# Engineering an antibody Fv against a DUF1330 domain-containing protein

The target was a DUF1330 domain-containing protein from Gammaproteobacteria.

Target sequence: MNKKGYLLAELTITDPSVFYEDYMTKVKPILKKFEAKFLVATDSPEVIEGERVVPRVIFLEFSSVEKAREFYYSPEYEDIIDFRFKSSSAHLYILDGLPG

Starting Fv, with heavy (H:) and light (L:) chains each numbered sequentially: VH: QVQLVQSGAEVKKPGASVKVSCKAFGYTFILHSMHWVRQAPGQGLEWVGWIIPYNGRTRYAQKFQGRVTMTRDTSISTAYMELSRLRSDDTAVYYCARSGNGLRPYFLSWGQGTMVTVSS VL: DIQMTQSPSSVSASVGDRVTIACQASQYASNLLNWYQQRPGKAPQLLIYAASNLQSGVPSRFSGSGSGTDFTLTINSLQPEDFATYYCQQYYKDPYTFGGGTKLEIK

Backbone model:
Amino acid sequence: MNKKGYLLAELTITDPSVFYEDYMTKVKPILKKFEAKFLVATDSPEVIEGERVVPRVIFLEFSSVEKAREFYYSPEYEDIIDFRFKSSSAHLYILDGLPG
Amino acid sequence: QVQLVQSGAEVKKPGASVKVSCKAFGYTFILHSMHWVRQAPGQGLEWVGWIIPYNGRTRYAQKFQGRVTMTRDTSISTAYMELSRLRSDDTAVYYCARSGNGLRPYFLSWGQGTMVTVSS
Amino acid sequence: DIQMTQSPSSVSASVGDRVTIACQASQYASNLLNWYQQRPGKAPQLLIYAASNLQSGVPSRFSGSGSGTDFTLTINSLQPEDFATYYCQQYYKDPYTFGGGTKLEIK
């Protein structure tokens, strides 16, 4: 069974300086270490139905759901996650992919 | 419904150790950090530390470094806090508190508290 | 470590009053501040997170404001169940420290 894992993030950036200069610069190498693949990164998702405003969407693929969890709870990410908390509000989901 | 159930009250002598348990119900145990907070009688709240049950990583307030050990058993959804070399000023109610989703450090659910009394 | 200073340490008020409780951080804490209510003999309960967001199930008479170092909890039209101790807590930087508490007593 070759099921992928996914991380979907819906973000509102409240401090762009901290988010892009501190968080993004540090999280990108960590994502690369965990072999995350960006499937979507957009500041303008098209909302077709629903009233919730979602200004930024990030969609990542990992080799498994366990790898996605390993990233989120890793020492490397734990050391820098506070930069995301300081600079944005978010909903993050880890999703189990269908067999493929 | 989320519930954190702690072990019962303990009376200890100075120099002893105590281990408090916190059994979790109603959520995915490994996906939330578990914090420990204490409250001496008539006093305010004091953060002791946290454990990430997913991998067992811990962080302790400097005041407790070297005397506290936090562990967990994921097979029974239980977190533990052990405090050694007890002193009379360690007398307090000890709470476990579940974080928000993931690593977000606000305490959504609290255990009922465990009174630890240290007296000669 | 970030020190949290609450004022006043106690306040006496009547049902129906408006009460304001202040919390000051020794260092910049953004809006990463929580408020908890603790009734006697009970564990604390989260009221407000991120300085101003009401936790689910918390009455609208509670509100929070502030950013940086100065934060405020306001309770409009006090009810009998609001007589408790209130704690702020910063979560900008561990250790996640609490204020000393404000005891709200019935006049």
């Amino acid at each position: 069974m070759n099921k992928k894992g996914y991380l979907l993030a819906e973000l509102t950036i409240t401090d762009p300086s901290v988010f892009y200069e501190d968080y993004m610069t540090k999280v990108k190498p960590i994502l690369k270490k965990f072999e995350a693949k960006f499937l979507v990164a957009t500041d303008s998702p098209e909302v077709i139905e629903g009233e919730r405003v979602v200004p930024r969407v990030i969609f990542l693929e990992f080799s498994s759901v366990e790898k996605a969890r390993e990233f989120y709870y890793s020492p490397e990410y734990e050391d820098i996650i506070d930069f995301r908390f300081k600079s944005s509000s978010a909903h993050l989901y880890i999703l189990d992919g269908l067999p493929g | 419904q989320v519930q954190l159930v702690q072990s019962g009250a303990e009376v200890k002598k100075p120099g002893a150790s105590v281990k408090v348990s916190c059994k979790a119900f109603g959520y995915t145990f490994i996906l939330h950090s578990m914090h420990w907070v204490r409250q001496a009688p008539g006093q305010g709240l004091e953060w002791v530390g946290w454990i990430i049950p997913y991998n067992g990583r811990t962080r302790y307030a400097q005041k407790f470094q070297g005397r506290v050990t936090m562990t967990r058993d994921t097979s029974i959804s239980t977190a533990y806090m052990e405090l050694s070399r007890l002193r009379s000023d360690d007398t307090a109610v000890y709470y476990c508190a579940r974080s928000g989703n993931g690593l977000r450090p606000y305490f959504l659910s609290w255990g009922q508290g465990t009174m630890v009394t240290v007296s000669s | 470590d970030i020190q949290m200073t609450q004022s006043p340490s106690s306040v006496s008020a009547s049902v129906g009053d408006r009460v304001t409780i202040a919390c000051q951080a020794s260092q910049y804490a953004s809006n990463l501040l929580n408020w908890y209510q603790q009734r006697p003999g009970k564990a604390p309960q989260l009221l407000i997170y991120a300085a101003s967001n009401l936790q689910s199930g918390v009455p609208s008479r509670f509100s929070g404001s502030g950013s940086g170092t100065d934060f405020t909890l306001t309770i409009n039209s006090l009810q009998p169940e609001d007589f408790a101790t209130y704690y702020c807590q910063q979560y900008y930087k561990d250790p996640y420290t609490f204020g000393g508490g404000t005891k709200l007593e019935i006049k």

All structures and binding effects described here were predicted by computation, and none was measured.

## CDR-H3 and CDR-H2

The first candidate carried H:p.Leu108Lys in CDR-H3 and was a poorer predicted binder than the starting Fv, which remained the reference (the best design so far). H:Leu108 had made no consistent contact with the target, and the lysine variant could not be placed reliably. No lost contact explained the result, although a charge at this hydrophobic position may have disturbed the loop's support.

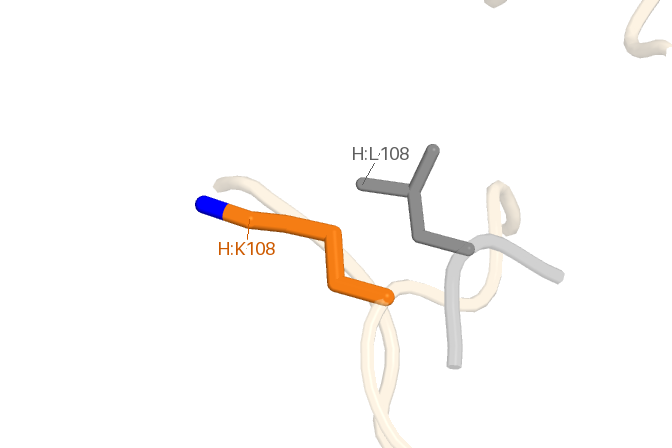
H:p.Leu108Lys is shown with the old side chain in gray and the new in orange; target residues, blue in these close-ups, are too distant to appear here. These views use one predicted model apiece and draw its polar contacts as dashes; the discussion ignores those that don't recur across predictions.

With H:p.Arg104Gly, also in CDR-H3, predicted binding was much weaker. H:Arg104 had rested against target Phe85, whereas the glycine variant had no dependable binding orientation. Glycine offers no side chain to cover an aromatic ring and also loosens the backbone, and either effect could have contributed.

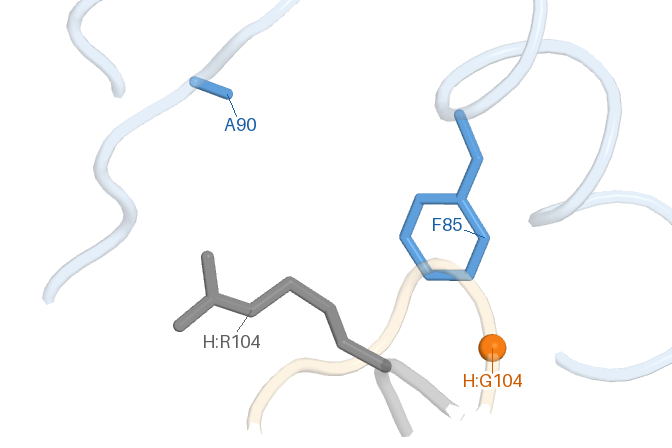
H:p.Arg104Gly is superimposed on the reference complex beside target Phe85 and Ala90.

In CDR-H2, H:p.Arg57Ile gave a much poorer predicted binder. The arginine had lain against target Pro75 and formed salt bridges with target Glu78 and Asp79. The candidate's own placement was uncertain, but a branched hydrocarbon cannot pair with carboxylates, so isoleucine probably suited this acidic patch badly.

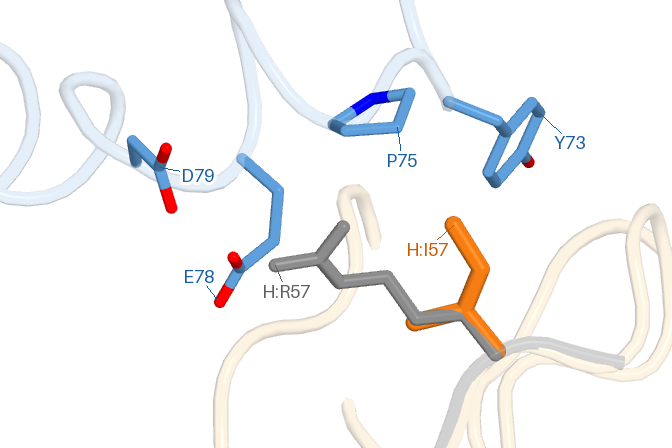
H:p.Arg57Ile is overlaid on the reference complex with target Tyr73, Pro75, Glu78 and Asp79.

The CDR-H3 substitution H:p.Gly102Val made predicted binding much weaker. H:Gly102 had only grazed target Tyr72 and Tyr73, and no reliable complex emerged with valine. The neighbouring H:Leu103 made a backbone hydrogen bond to target Tyr72 and nestled among target Tyr72, Tyr73, Glu78 and Ile81. Glycine may have provided the room or the backbone turn that this arrangement needed.

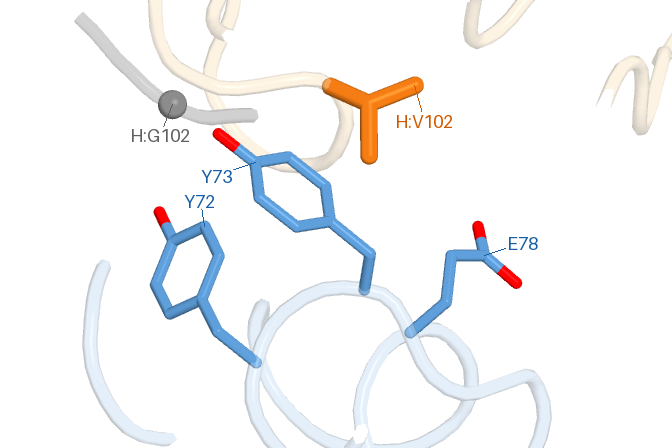
H:p.Gly102Val is superimposed on the reference complex near target Tyr72, Tyr73 and Glu78.

The next candidate, H:p.Arg57Lys, was a much poorer predicted binder. Lysine retained the positive charge, yet the arginine's contacts with target Pro75, Glu78 and Asp79 gave way to an uncertain binding mode. Together with the isoleucine result, this suggested that neither charge nor hydrophobic bulk was enough. Arginine's flat, hydrogen-bonding guanidinium group may have mattered more.

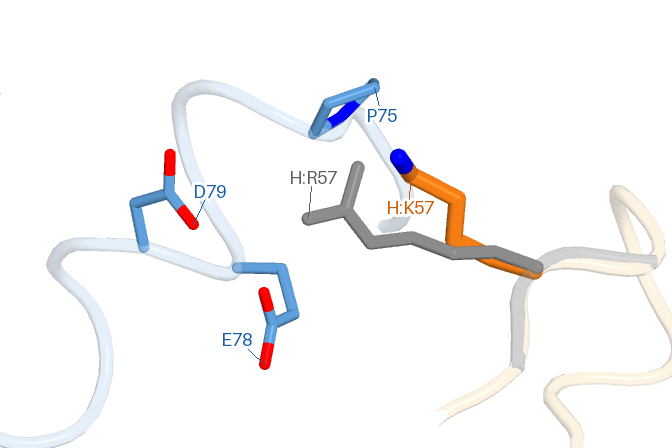
H:p.Arg57Lys is overlaid on the reference complex beside target Pro75, Glu78 and Asp79.

Predicted binding was much stronger with H:p.Arg104Gln, and this candidate became the reference. Glutamine lay against target Phe85 as arginine had, and the adjacent H:Pro105 now met that ring too. Given the result with glycine, position 104 appeared to need a side chain, and a neutral one shorter than arginine may have let the loop settle more closely on the aromatic surface.

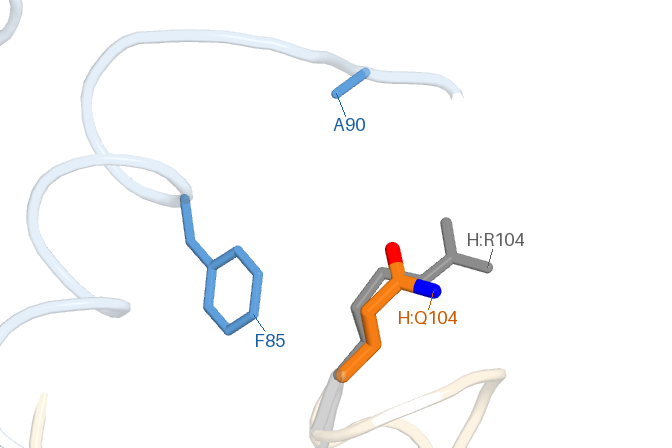
H:p.Arg104Gln is shown with target Phe85 and Ala90.

On this new background, H:p.Leu108Lys again gave a poorer predicted binder. Neither leucine nor lysine engaged the target consistently. Elsewhere, H:Leu31 gained contact with target Arg69, while H:Leu103 lost its packing against target Glu78. The repeated penalty pointed to an indirect role for H:Leu108, perhaps in positioning CDR-H3.

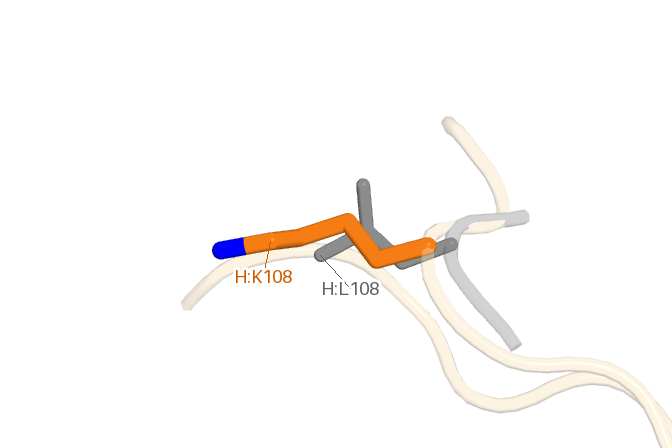
H:p.Leu108Lys is shown with no target residue near enough to draw.

Introducing H:p.Asn101Leu into CDR-H3 left predicted binding much weaker. Both side chains merely brushed target Tyr72, so the contacts did not account for the loss. Asparagine often stabilizes turns in ways that leucine cannot, which offered one possible explanation.

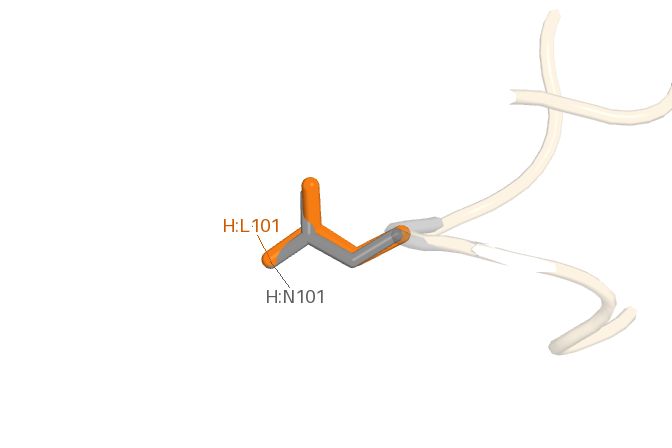
H:p.Asn101Leu appears without target residues, none being close enough to include.

The candidate bearing H:p.Pro105Ile was a poorer predicted binder. Proline had packed against target Phe85, but isoleucine found no lasting contact. Hydrophobic character alone seemed insufficient here, and the proline ring probably supplied both a compact packing surface and a restraint on the CDR-H3 backbone.

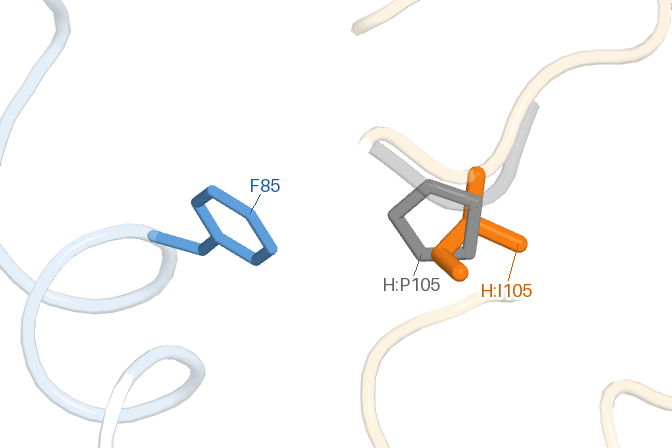
H:p.Pro105Ile is shown beside target Phe85.

## The loops around target Tyr73, Glu78 and Lys86

Combining H:p.Ile30Thr and H:p.His32Gln in CDR-H1 with L:p.Tyr92Asp in CDR-L3 made predicted binding much weaker. Both heavy-chain positions stayed at the fringe of target Tyr73, and H:Ile52 packed against that ring in this candidate. L:Asp92 replaced the tyrosine's packing against target Lys86 with a salt bridge. An exposed ion pair may not repay the cost of shedding water, but the loss could not be assigned to any one substitution.

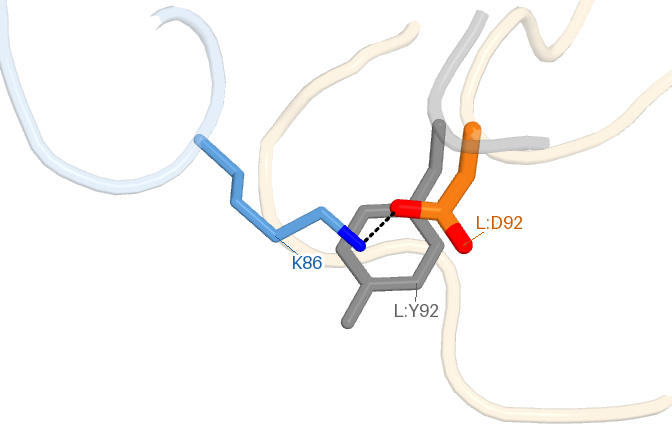
L:p.Tyr92Asp is shown with target Lys86.

A candidate with H:p.Leu31Ile, H:p.Asn55Tyr and H:p.Pro105Trp, one in each heavy-chain CDR, was a poorer predicted binder. H:Ile31 kept the leucine's backbone hydrogen bond and packing with target Tyr73. H:Tyr55 leaned on that same residue but gave up the asparagine's hydrogen bond to its backbone. H:Trp105 covered target Phe85 and hydrogen-bonded to target Asp82, while H:Gln104 lost contact with Phe85. H:Arg57 also gained a hydrogen bond to the backbone of target Pro75. The new interactions apparently did not offset what was lost, although the individual effects could not be separated.

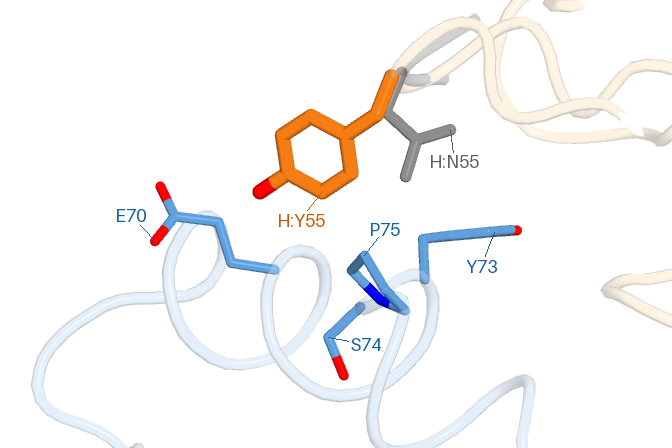
H:p.Asn55Tyr is shown among target Glu70, Tyr73, Ser74 and Pro75.

Predicted binding was much weaker when H:p.Leu31Ile was joined by H:p.Arg57Lys and H:p.Leu103Val. In the reference, H:Leu31 held target Tyr73, H:Arg57 reached the acidic patch, and H:Leu103 spanned the target surface from Tyr72 to Ile81. The variant yielded no trustworthy arrangement for comparison. Lysine had already been costly alone in the starting Fv, and the shorter valine may have added to the loss by underfilling the leucine's site.

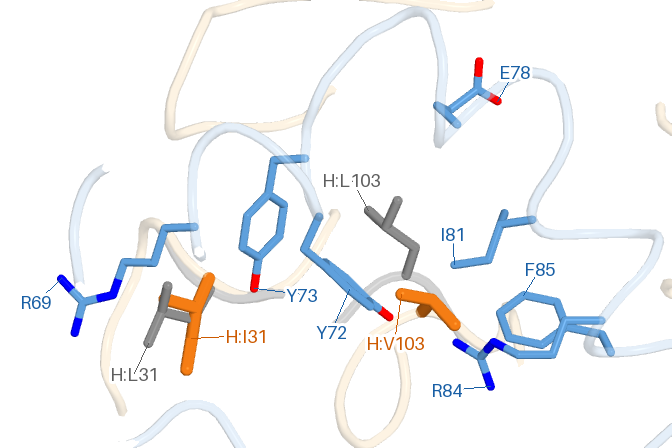
H:p.Leu103Val and H:p.Leu31Ile are overlaid on the reference complex with target Arg69, Tyr72, Tyr73, Glu78, Ile81, Arg84 and Phe85.

Together, H:p.Leu31Phe, L:p.Asn31His and L:p.Asp94Lys produced a better predicted binder, and all three entered the reference. H:Phe31 preserved the backbone hydrogen bond and packing with target Tyr73 and extended to target Arg69. Neither original light-chain residue had made a steady contact. Now L:His31 in CDR-L1 skimmed target Thr14 and Phe85, and L:Lys94 in CDR-L3 formed salt bridges with target Glu78 and Asp82. H:Ile52 also gained packing against target Tyr73 and Glu78. Both the larger aromatic surface and the charge reversal opposite an acidic helix were plausible contributors, but neither was tested alone.

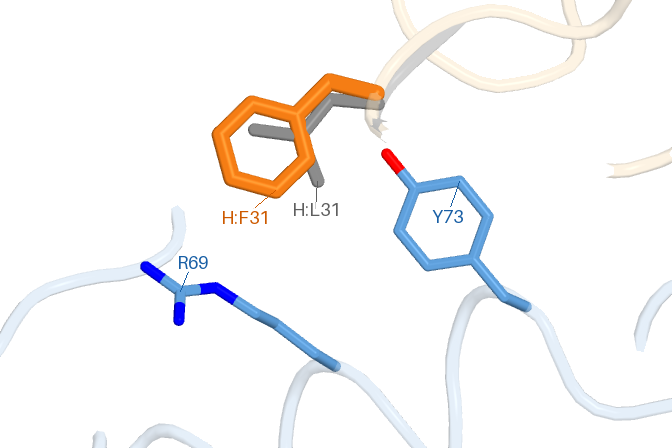
H:p.Leu31Phe is shown with target Arg69 and Tyr73.

Adding H:p.Arg57His made predicted binding stronger, and the substitution was carried forward. In the preceding reference, H:Arg57 touched target Pro75 but no longer formed its salt bridges. Histidine packed against both target Pro75 and Glu78 and hydrogen-bonded to the glutamate. Like arginine, and unlike isoleucine or lysine, it has a flat polar group, which may be what this site favored. Its advantage may also have depended on L:Lys94 already supplying a charge partner for target Glu78.

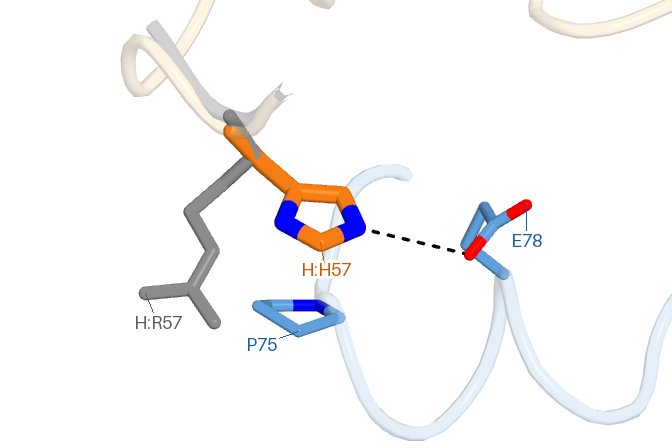
H:p.Arg57His is shown beside target Pro75 and Glu78.

The reversion H:p.His57Arg, combined with H:p.Leu103Met and L:p.Tyr92Asp, gave a much poorer predicted binder. Arginine kept contact with target Pro75 and exchanged the histidine's interactions with target Glu78 for salt bridges to Glu78 and Asp79. Methionine reproduced the leucine's contacts, and L:Asp92 both touched target Lys86 and paired with its charge. H:Ile52 lost its packing against target Glu78. These changes did not readily explain so large a loss, but added salt bridges were evidently no guarantee of stronger predicted binding.

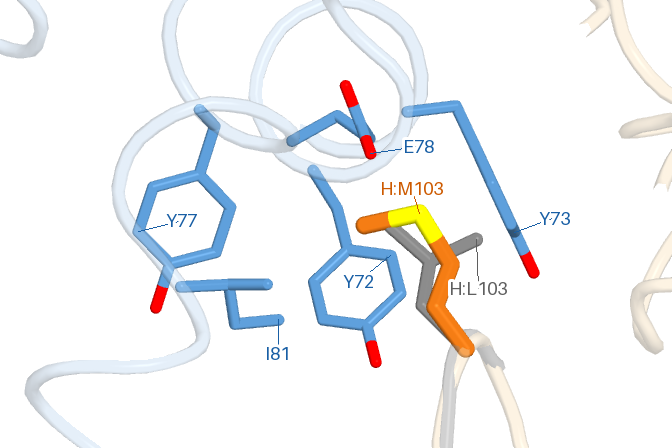
H:p.Leu103Met is shown among target Tyr72, Tyr73, Tyr77, Glu78 and Ile81.

## The CDR-H1 and CDR-L3 edges

With H:p.Ile30Ala, predicted binding was essentially unchanged, and the reference was retained. Alanine, like isoleucine, made only glancing contact with target Tyr73. The larger side chain therefore seemed to contribute little at this edge.

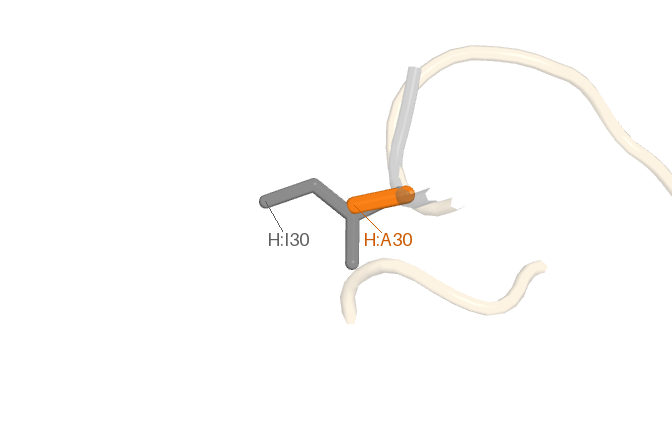
H:p.Ile30Ala is shown with no target residue within drawing distance.

The candidate carrying L:p.Tyr92Ser was a comparable predicted binder and did not replace the reference. Tyrosine had packed against target Lys86, whereas serine scarcely reached target Asp82 and Lys86. However, L:Ser30 in CDR-L1 now lay against that lysine and hydrogen-bonded to its backbone, which may have compensated for the missing ring.

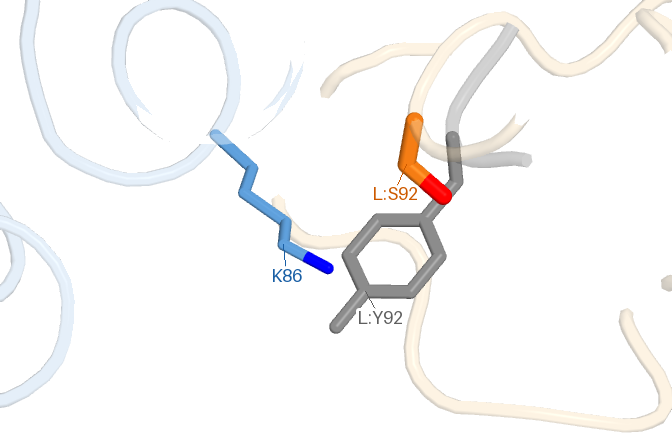
L:p.Tyr92Ser is shown beside target Lys86.

When H:p.Ile30Ala and L:p.Tyr92Ser were combined with H:p.Ser33Ala and L:p.Tyr91Gly, predicted binding was stronger, and this candidate became the reference. H:Ala30 remained marginal to target Tyr73. L:Ser92 again only skirted target Asp82 and Lys86, while L:Ser30 took up packing against the lysine. Heavy-chain position 33 and light-chain position 91 had no consistent target contact before or after. Because the first two substitutions had each been neutral alone, the gain presumably involved one or both of the others, or the combination. The contacts did not reveal how, although smaller side chains may have allowed the loops to settle differently.

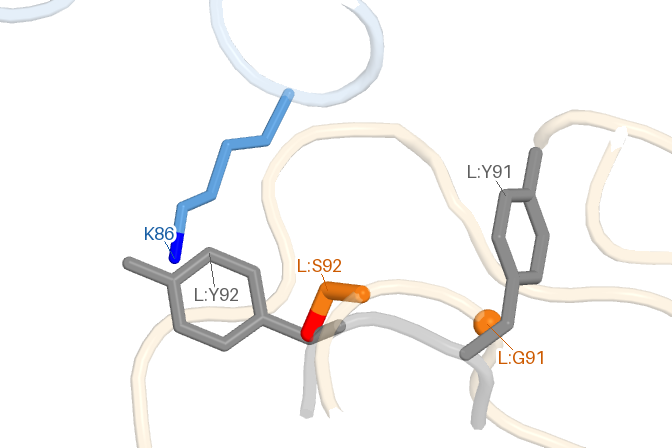
L:p.Tyr92Ser and L:p.Tyr91Gly are shown with target Lys86.

## The whole interface

This last candidate was the best overall and a much better predicted binder than the starting Fv, with a confidently modelled interface. Its heavy chain carried H:p.Ile30Ala, H:p.Leu31Phe, H:p.Ser33Ala, H:p.Arg57His and H:p.Arg104Gln. Its light chain carried L:p.Asn31His, L:p.Tyr91Gly, L:p.Tyr92Ser and L:p.Asp94Lys.

Final Fv: VH: QVQLVQSGAEVKKPGASVKVSCKAFGYTFAFHAMHWVRQAPGQGLEWVGWIIPYNGHTRYAQKFQGRVTMTRDTSISTAYMELSRLRSDDTAVYYCARSGNGLQPYFLSWGQGTMVTVSS VL: DIQMTQSPSSVSASVGDRVTIACQASQYASHLLNWYQQRPGKAPQLLIYAASNLQSGVPSRFSGSGSGTDFTLTINSLQPEDFATYYCQQGSKKPYTFGGGTKLEIK

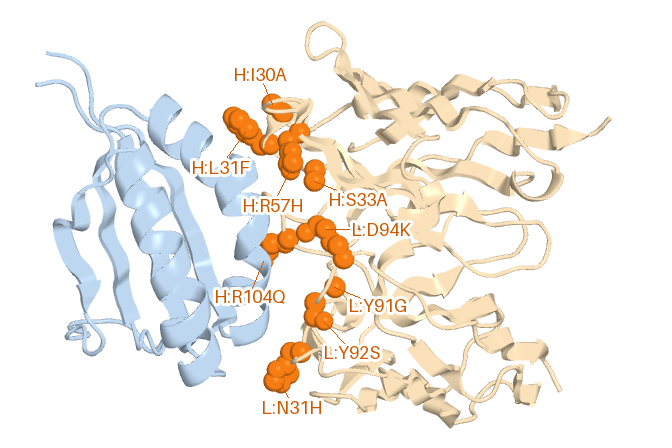
The whole final complex is shown with the target in pale blue, the binder in pale orange and the side chains that differ from the start as orange spheres.

The predictions favored aromatic and aliphatic cover around target Arg69, Tyr72 and Tyr73, supplied by H:Phe31, H:Ile52, H:Tyr54 and H:Leu103. Hydrogen bonds from H:Asn55 and from the backbones of H:Phe31 and H:Leu103 accompanied this packing. Along the acidic stretch of target Glu78, Asp79 and Asp82, the preferred design combined positive charges at H:Arg59 and L:Lys94 with packing from H:Trp50 and the flat, polar H:His57. Target Phe85 was best served by neutral H:Gln104 and compact H:Pro105, alongside L:Leu32. Target Lys86 was covered by L:Leu32 and L:Ser30, so a small residue sufficed at light-chain position 92.

The predictions disfavored isoleucine or lysine at heavy-chain position 57, glycine at 104 and isoleucine at 105. They also favored keeping H:Asn101, H:Gly102 and H:Leu108, whose tested replacements were costly despite little or no direct contact. Aspartate at light-chain position 92 appeared only in much poorer predicted binders and so warranted caution, although it was never tested alone.